Engineer: Here are the two sequences we start from.
Target, an SRPBCC domain-containing protein from Bacteroidota: MFQIFHDVDIKASASDIYKMITTEEGLNIWWTTKSSGTPQINQQYNFYFTDDYDWYARVIDCETDKFINFKLEKADKDWISTSLKFEIIPKDTTTNMLRFEHIGWKQANDHFRRTNFCWGQYLAIMKKWLEK
Binder, the starting nanobody: QVQLQESGGGLVQPGGSLRLSCAASGSSFKLSYVGWYRQAPGKQREPVAISTPNGVTIYAEPVKGRFTISRDNAQNKVYLQMNSLKPEDTAVYYCWLLDILSEGTSWGQGTQVTVSS

In silico complex, binder last:
């Protein structure tokens, strides 16, 4: 199994970072074109991009302002059964570290390598928006 | 694979305006971050303005209030309106695209903008 890891320092509150990851408004800023879901264990999120790319994940664990772990149930073939884990770790009074993991890849294929780079860029966009 | 072509660069006096245009080939344009980076001689390429798939805009601090990014998803084009240009805006401006479905990034060839009296 292969994994993608990114740590990103963000000058924003844990609550603001958590909302970017868990709310429709937040997800639609830096990742999805539409979305829905509730950050509660066993609830399903929709990560919608187009009719051809209409993805679903289930919250397998979460704690408000601290972390959320999504398991992909419908996505690209090599994303199915992988997990997206977001953890917010305090660094100082103004800065939190967002720890991101994309876990459960069966192969380090070309799509894995591209996804690794793209996650870094998407998270950088979230950081820029929050620090504006 | 998305290909990007910029146009609209040139020589302009301080205080002047230019409008950059970028045409993209590919059906993934509306599912992409699109925007503009610039590189001045001897400096690293830096972001200028970014438009998300949902039309959220993010600007670098030196250009806020002077530059406006816009996109046309129907024609696969992104624009940069540059007003109140300064000599420090002199750079090669690159169109940039990042796909939100992990297909990667694309860059244009660049267009020169020169702000000189």
């Amino acid at each position: 199994m292969f994994q993608i890891f990114h740590d990103v320092d963000i000058k924003a509150s844990a609550s603001d970072i958590y909302k970017m990851i868990t709310t429709e408004e937040g997800l639609n800023i830096w990742w999805t074109t539409k979305s829905s879901g509730t950050p509660q264990i066993n609830q399903q999120y929709n990560f919608y991009f187009t009719d051809d790319y209409d993805w679903y994940a289930r919250v397998i664990d979460c704690e408000t302002d601290k972390f959320i772990n999504f398991k992909l149930e419908k996505a690209d073939k090599d994303w199915i059964s992988t997990s997206l884990k977001f953890e917010i770790i305090p660094k100082d009074t103004t800065t939190n570290m967002l720890r991101f993991e994309h876990i459960g890849w069966k192969q380090a294929n070309d799509h894995f390598r591209r996804t690794n780079f793209c996650w870094g860029q998407y998270l950088a966009i979230m950081k820029k928006w929050l620090e504006k | 694979q998305v290909q990007l072509q910029e146009s609209g660069g040139g020589l302009v006096q301080p205080g002047g305006s230019l409008r950059l245009s970028c045409a993209a080939s590919g059906s993934s344009f509306k599912l992409s971050y699109v925007g503009w980076y610039r590189q001045a001689p001897g400096k690293q390429r830096e972001p200028v303005a970014i438009s998300t798939p949902n039309g959220v805009t993010i600007y670098a601090e030196p250009v806020k209030g002077r530059f406006t990014i816009s996109r046309d998803n129907a024609q696969n084009k992104v624009y940069l309106q540059m007003n109140s240009l300064k000599p420090e805006d002199t750079a090669v401006y690159y169109c940039w695209l990042l796909d939100i479905l992990s297909e990667g990034t694309s860059w244009g060839q660049g267009t020169q903008v020169t702000v000189s009296s």
Residue numbers simply count along each chain as shown, not by an antibody scheme. Where does the nanobody sit?

Analyst: On a largely greasy, aromatic face of the target, with polar and positively charged residues among it. CDR1 and CDR2 meet the stretch from Asn28 to Thr33 and the helix carrying Ile125, Lys128 and Trp129. CDR3 reaches the strand residues Phe49, Tyr53 and Trp55, and the helix running from His111 to Tyr122. All the structures and outcomes we discuss are computational predictions; none has been measured or tested in an experiment.

Engineer: The first step pairs Asn54 to Ser in CDR2 with Glu103 to Ser in CDR3. How does it fare?

Analyst: It ranks far lower, so the starting design remains the parent sequence. Asn54's side chain hydrogen-bonds to the backbone of the target's Asn28, Thr32 and Thr33, while Glu103 only grazes His111, Arg114 and Cys118. With both serines, the model finds no dependable placement. Serine's shorter side chain may not replace asparagine's bonds, but the pair hides which change does the damage.

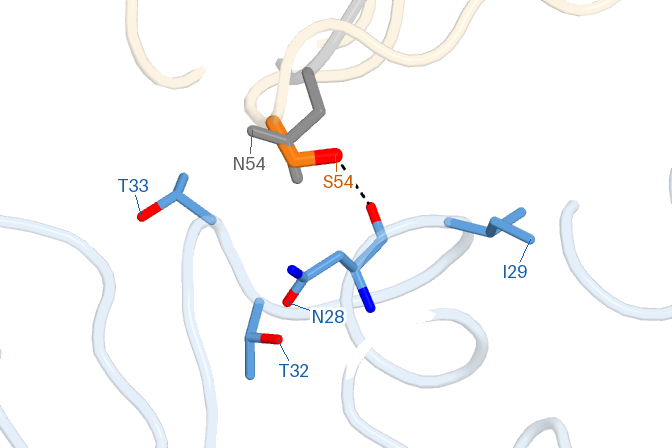
Asn54 to Ser near the target's Asn28, Ile29, Thr32 and Thr33, with the old side chain gray, the new one orange and the target blue. These views use one predicted model apiece and draw its polar contacts as dashes; the text follows the consensus of the predictions, so the two can differ.

Engineer: Next, Ser102 to Arg, alone, in CDR3.

Analyst: Computed binding goes down sharply, and the change is dropped. In the parent sequence, Ser102 rests on the target's Thr115 and its backbone hydrogen-bonds to Tyr122. The arginine version has no trustworthy pose. Arginine is much larger and positively charged, which probably suits this spot poorly, with the target's Arg114 nearby.

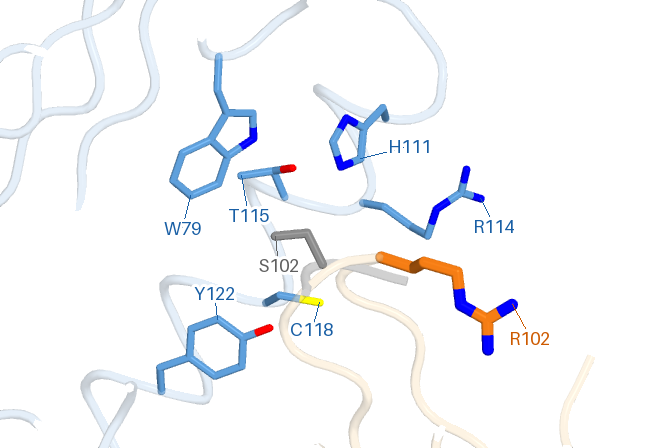
Ser102 to Arg, laid onto the parent's pose, beside the target's His111, Arg114, Thr115 and Tyr122.

Engineer: Now three CDR3 changes together: Ile100 to Val, Leu101 to Val and Gly104 to Phe.

Analyst: This combination is predicted to improve binding, and it becomes the parent sequence. Val100 stays against the target's Phe49 but loses its backbone hydrogen bond to Tyr122. Val101 keeps Tyr53 and gives up Phe49 and Trp55, while Phe104 now lies against Arg114. Elsewhere, Asp99 and Ser102 lose backbone bonds to Tyr122, but Trp96 gains a hydrogen bond to Gln121, and Glu103 gains bonds to His111 and Thr115. Those new polar contacts may outweigh the losses; no single change can claim the credit.

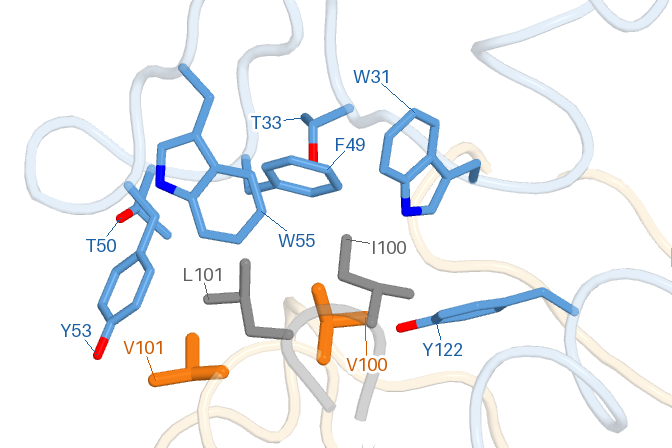
Ile100 to Val and Leu101 to Val near the target's Phe49, Tyr53, Trp55 and Tyr122.

Engineer: The next step takes Thr52 to Gln and Ile58 to Gln in CDR2, plus Phe104 to Ile in CDR3.

Analyst: It is expected to be a much weaker binder, so the parent sequence stands. Thr52 has only slight contact with the target's Ile29, Ile58 sits against Lys128 and Trp129, and Phe104 covers Arg114. The triple variant yields no reliable pose. Polar glutamine is a doubtful substitute for greasy isoleucine beside Trp129, though the three changes cannot be separated.

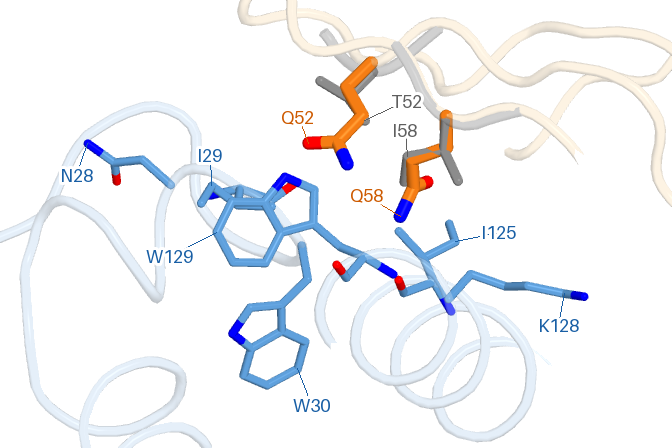
Thr52 to Gln and Ile58 to Gln, laid onto the parent's pose, near the target's Ile29, Lys128 and Trp129.

Engineer: What about Leu31 to Thr in CDR1 with Val101 to Leu in CDR3?

Analyst: The modelled interaction gets weaker, and neither change is kept. Thr31 still touches the target's Thr50, as Leu31 does. Leu101 holds on to Tyr53 and even adds Thr50. The contacts do not explain the drop, and the pair leaves the culprit open.

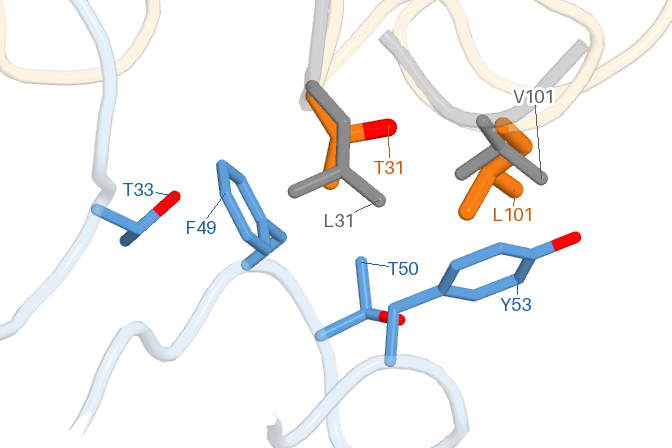
Leu31 to Thr and Val101 to Leu near the target's Phe49, Thr50 and Tyr53.

Engineer: Then Leu98 to Arg and Phe104 to Leu, both in CDR3.

Analyst: That ranks far lower, and the parent sequence is unchanged. Leu98 lies against the target's Gln121 and Tyr122, with Phe104 on Arg114; the double variant has no pose worth trusting. Putting a charge where a greasy side chain sat is a likely problem, but Phe104 to Leu may contribute.

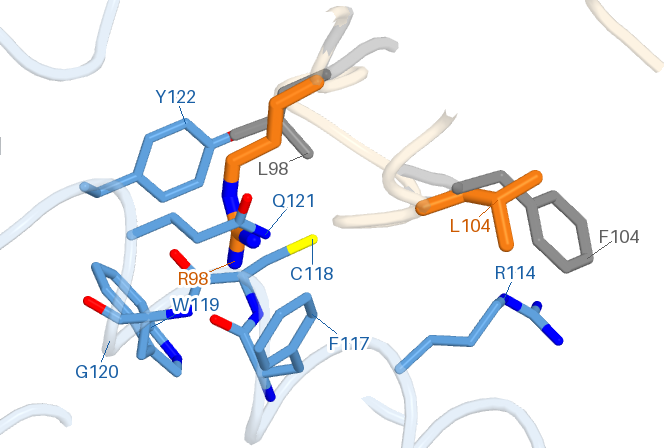
Leu98 to Arg and Phe104 to Leu, laid onto the parent's pose, near the target's Arg114, Cys118, Gln121 and Tyr122.

Engineer: Ile58 to Leu comes by itself. It is a small change in CDR2, from one greasy side chain to another.

Analyst: Computed binding goes up, and Leu58 joins the parent sequence. Ile58 rests on the target's Lys128 and Trp129; Leu58 keeps both and also reaches Ile125. That extra greasy contact plausibly accounts for the gain, which belongs to this change alone.

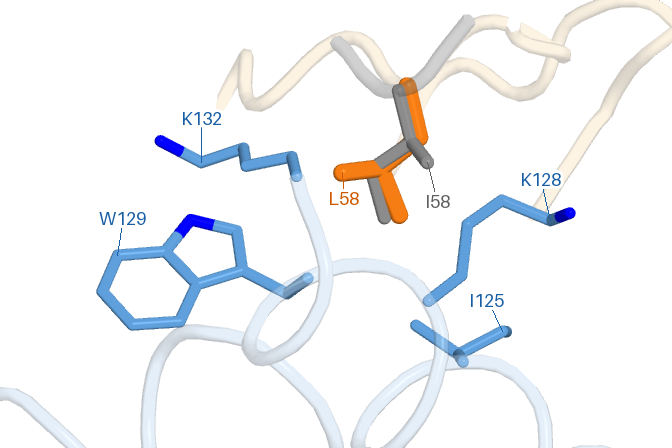
Ile58 to Leu near the target's Ile125, Lys128, Trp129 and Lys132.

Engineer: Glu103 to Ser returns, this time alone.

Analyst: It is predicted to impair binding severely, so Glu103 stays. In this parent sequence, Glu103 hydrogen-bonds to the target's His111 and Thr115 and lies against Thr115 and Cys118. Ser103 keeps only Cys118, and neighboring Ser102 loses a backbone bond to Arg114. New contacts from Tyr33 to Trp30 and from Leu98 to Cys118 do not make up for it. Serine is shorter and uncharged, which probably costs the polar contacts.

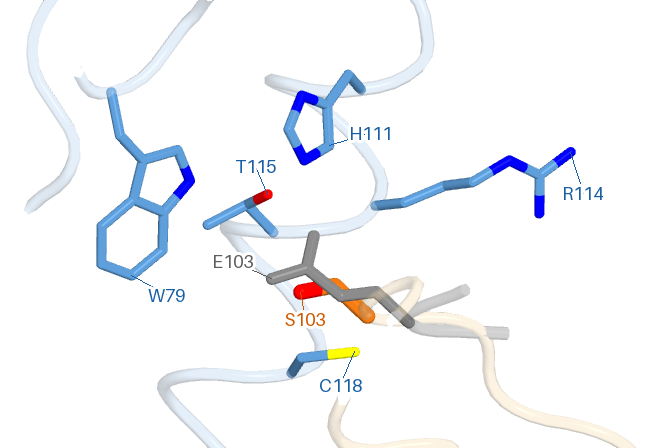
Glu103 to Ser near the target's His111, Arg114, Thr115 and Cys118.

Engineer: Now Tyr33 to Lys in CDR1, together with Leu58 to Val in CDR2.

Analyst: The modelled interaction gets much weaker, and both changes are discarded. Tyr33 hydrogen-bonds to the backbone of the target's Trp30 and Trp31 and sits against Tyr122 and Ile125. Leu58 covers Ile125, Lys128 and Trp129. The variant has no credible pose. Lysine lacks tyrosine's aromatic ring, and valine is smaller than leucine; either could hurt.

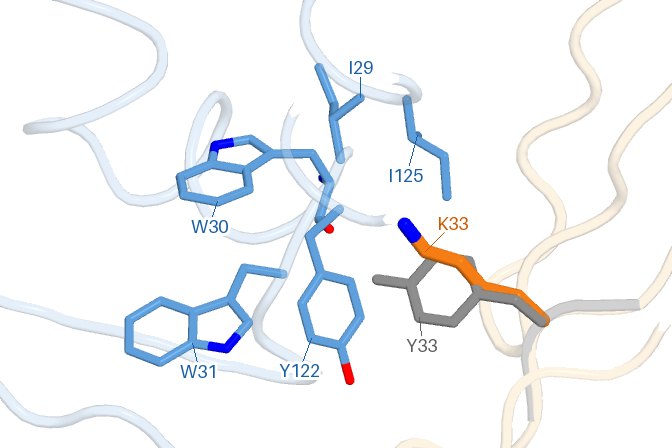
Tyr33 to Lys, laid onto the parent's pose, near the target's Trp30, Trp31, Tyr122 and Ile125.

Engineer: Three more in CDR3: Leu98 to Met, Val101 to Ile and Thr105 to Tyr.

Analyst: The trio ranks lower, and the parent sequence holds. Met98 adds the target's Cys118 to Gln121 and Tyr122, and Ile101 adds Phe49 to Tyr53. Tyr105 stays on Phe117 but loses Thr105's hydrogen bond to Gln121. Trp96 also loses its bond to Gln121, while Tyr37 gains one. More greasy contact evidently doesn't rescue the variant; the disturbed polar contacts around Gln121 may matter.

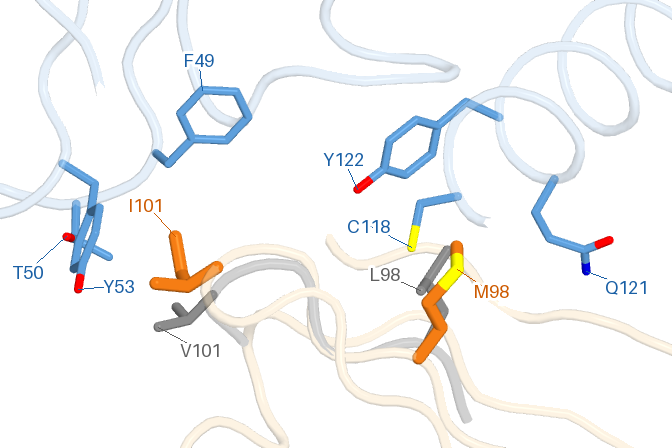
Leu98 to Met and Val101 to Ile near the target's Phe49, Tyr53, Cys118, Gln121 and Tyr122.

Engineer: The next step combines Tyr33 to Asn in CDR1 with Asn54 to Ser and Tyr59 to Gly in CDR2.

Analyst: It is expected to be a far weaker binder, and nothing is carried forward. Asn33 keeps the target's Ile125 but loses Tyr122 and the hydrogen bonds to the backbone of Trp30 and Trp31. Ser54 retains its bond to Asn28's backbone, not those to Thr32 and Thr33. Gly59 gives up a marginal contact with Lys128. Smaller side chains probably leave these contacts unfilled, though their shares of the loss are unknown.

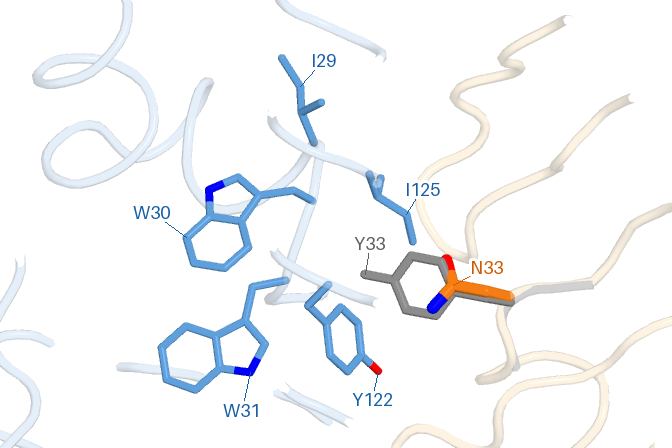
Tyr33 to Asn near the target's Trp30, Trp31, Tyr122 and Ile125.

Engineer: Leu98 to Tyr, on its own?

Analyst: Computed binding falls steeply, so Leu98 remains. It lies against the target's Gln121 and Tyr122, and the tyrosine version settles into no convincing pose. Tyrosine is bulkier and carries a polar group, so it may simply not fit leucine's place.

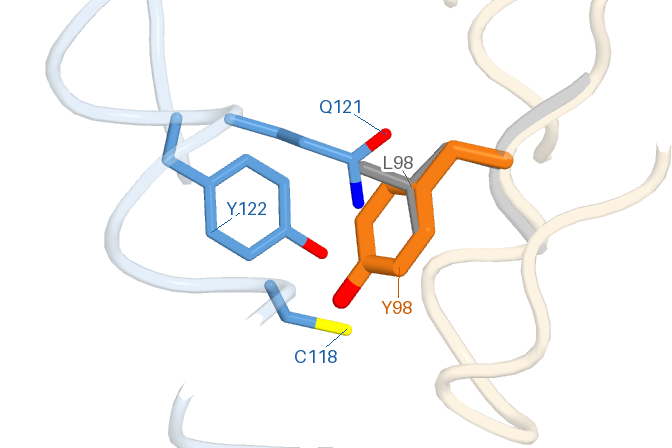
Leu98 to Tyr, laid onto the parent's pose, near the target's Cys118, Gln121 and Tyr122.

Engineer: Next, Tyr33 to Asp in CDR1, with Glu103 to Leu and Thr105 to Tyr in CDR3.

Analyst: This ranks far lower, and the parent sequence survives intact. The model gives no firm pose, so the new side chains' contacts cannot be read. At stake are Tyr33's contacts with the target's Trp30, Trp31, Tyr122 and Ile125, Glu103's bonds to His111 and Thr115, and Thr105's bond to Gln121. Leucine cannot form glutamate's side-chain hydrogen bonds, a likely but unisolated part of the loss.

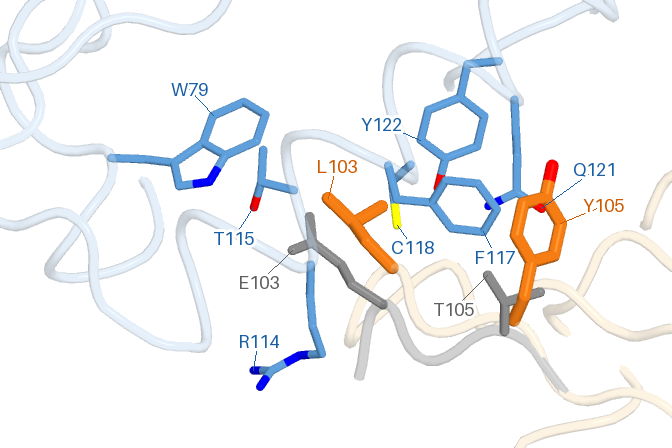
Glu103 to Leu and Thr105 to Tyr, laid onto the parent's pose, near the target's Arg114, Thr115, Phe117 and Gln121.

Engineer: Leu31 to Thr is back, now without a partner.

Analyst: Its rank is about the same, so the parent sequence keeps Leu31. Either side chain touches the target's Thr50, which fits a near-neutral result. It also hints that Val101 to Leu caused most of the earlier loss in that pair, although the parent sequence then had Ile58.

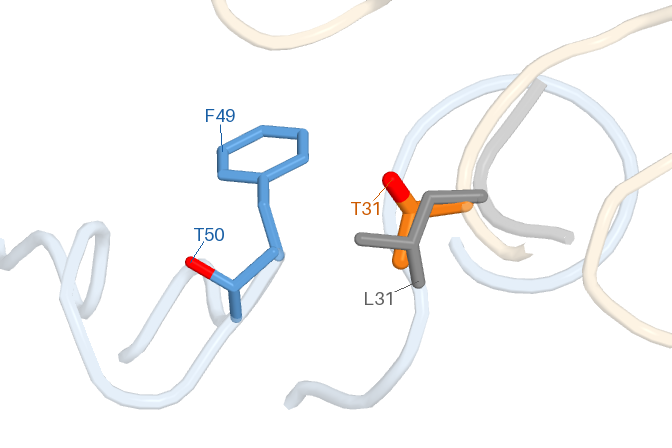
Leu31 to Thr near the target's Phe49 and Thr50.

Engineer: Then Glu103 to Thr with Thr105 to Glu, both in CDR3.

Analyst: The pair is predicted to impair binding badly and is rejected. Thr103 swaps bonds to the target's His111 and Thr115 for one to Arg114. Glu105 still meets Phe117 but loses the bond to Gln121. Tyr33, Asn54 and Trp96 each lose a hydrogen bond too. Moving the negative charge from 103 to 105 seems unfavorable, though the two changes are not tested apart.

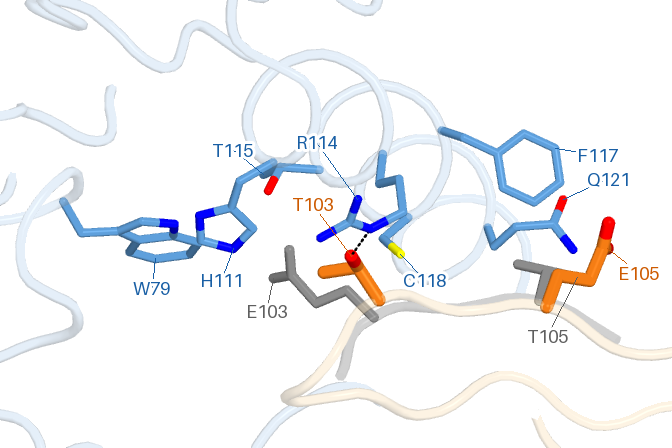
Glu103 to Thr and Thr105 to Glu near the target's His111, Arg114, Thr115, Phe117 and Gln121.

Engineer: Two CDR2 changes follow: Ile50 to Leu and Tyr59 to Ala.

Analyst: The modelled interaction becomes much weaker, and the parent sequence stays put. Leu50 still touches the target's Ile125, and Ala59 even gains a backbone hydrogen bond to Lys128. Trp96 loses its bond to Gln121, but the contacts don't account for so large a drop.

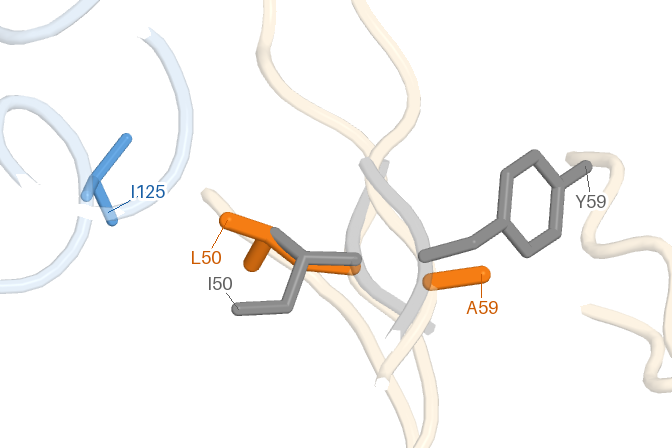
Ile50 to Leu and Tyr59 to Ala near the target's Ile125.

Engineer: And Tyr33 to His in CDR1 with Phe104 to Gly in CDR3?

Analyst: This pair ranks higher and becomes the parent sequence. His33 keeps the target's Tyr122 and Ile125 and the bond to Trp30's backbone, losing only the one to Trp31. Gly104, the starting residue again, has just a light touch on Arg114 and Cys118. Glu103 loses its bonds to His111 and Thr115, but Leu98 regains Cys118, Asp99 regains a backbone bond to Tyr122, and Val100 reaches Tyr53. Removing the bulky phenylalanine may let CDR3 settle differently; the share due to His33 is unknown.

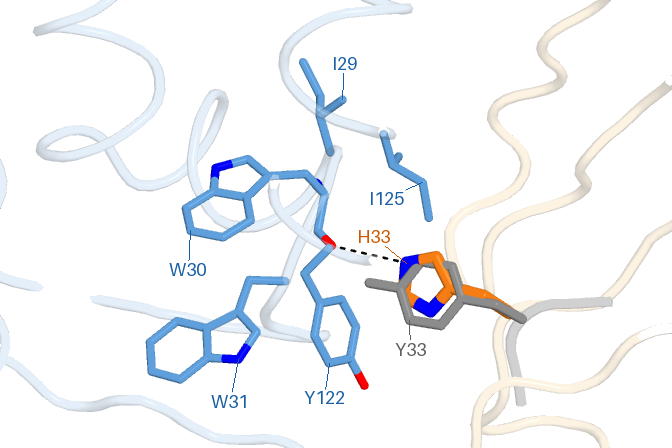
Tyr33 to His near the target's Trp30, Trp31, Tyr122 and Ile125.

Engineer: No steps remain. Which sequence stands?

Analyst: The one from that step, which differs from the start by His33, Leu58, Val100 and Val101. It ranks far higher than the starting design, and its predicted interface is confident.
Final design: QVQLQESGGGLVQPGGSLRLSCAASGSSFKLSHVGWYRQAPGKQREPVAISTPNGVTLYAEPVKGRFTISRDNAQNKVYLQMNSLKPEDTAVYYCWLLDVVSEGTSWGQGTQVTVSS

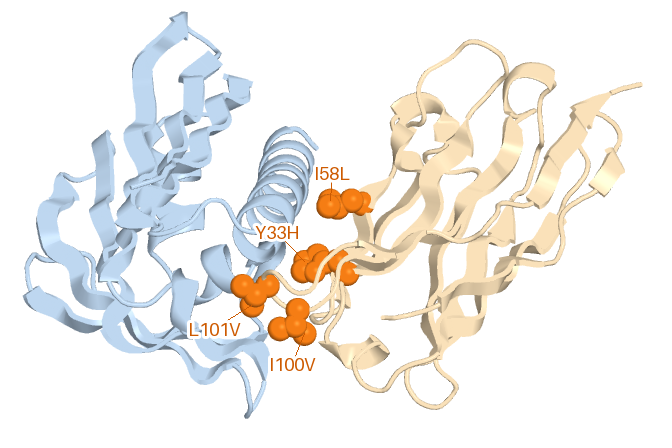
The whole final complex, with the target pale blue, the binder pale orange and the side chains that differ from the start as orange spheres.

Engineer: What does this target want from a binder?

Analyst: The predictions favor an aromatic side chain that can hydrogen-bond at 33: tyrosine and histidine serve, while lysine, asparagine and aspartate appear only in combinations that fall far. At 54, they favor keeping asparagine for the backbone of the target's Asn28, Thr32 and Thr33, though serine was never tried alone.

Position 58 wants a greasy side chain against Lys128 and Trp129, and leucine beats isoleucine in a clean comparison. Leu98 should stay: tyrosine alone is very costly, and arginine also fails in a pair. Valines at 100 and 101 suit the Phe49, Tyr53 and Trp55 region, but their gain came jointly with Phe104, which was later dropped.

Keep 102 small, since arginine alone is heavily penalized. Keep Glu103, since serine alone is too; its partners shift, and in the final model it bonds to Tyr53 despite Asp76's like charge nearby. Thr105, against Phe117 and bonded to Gln121, is best left alone, although its replacements were tested only in company. Position 31 tolerates leucine or threonine.

Above all, the predictions advise against putting polar or charged groups in the greasy contacts at 58 and 98, and against judging a change by its contacts alone.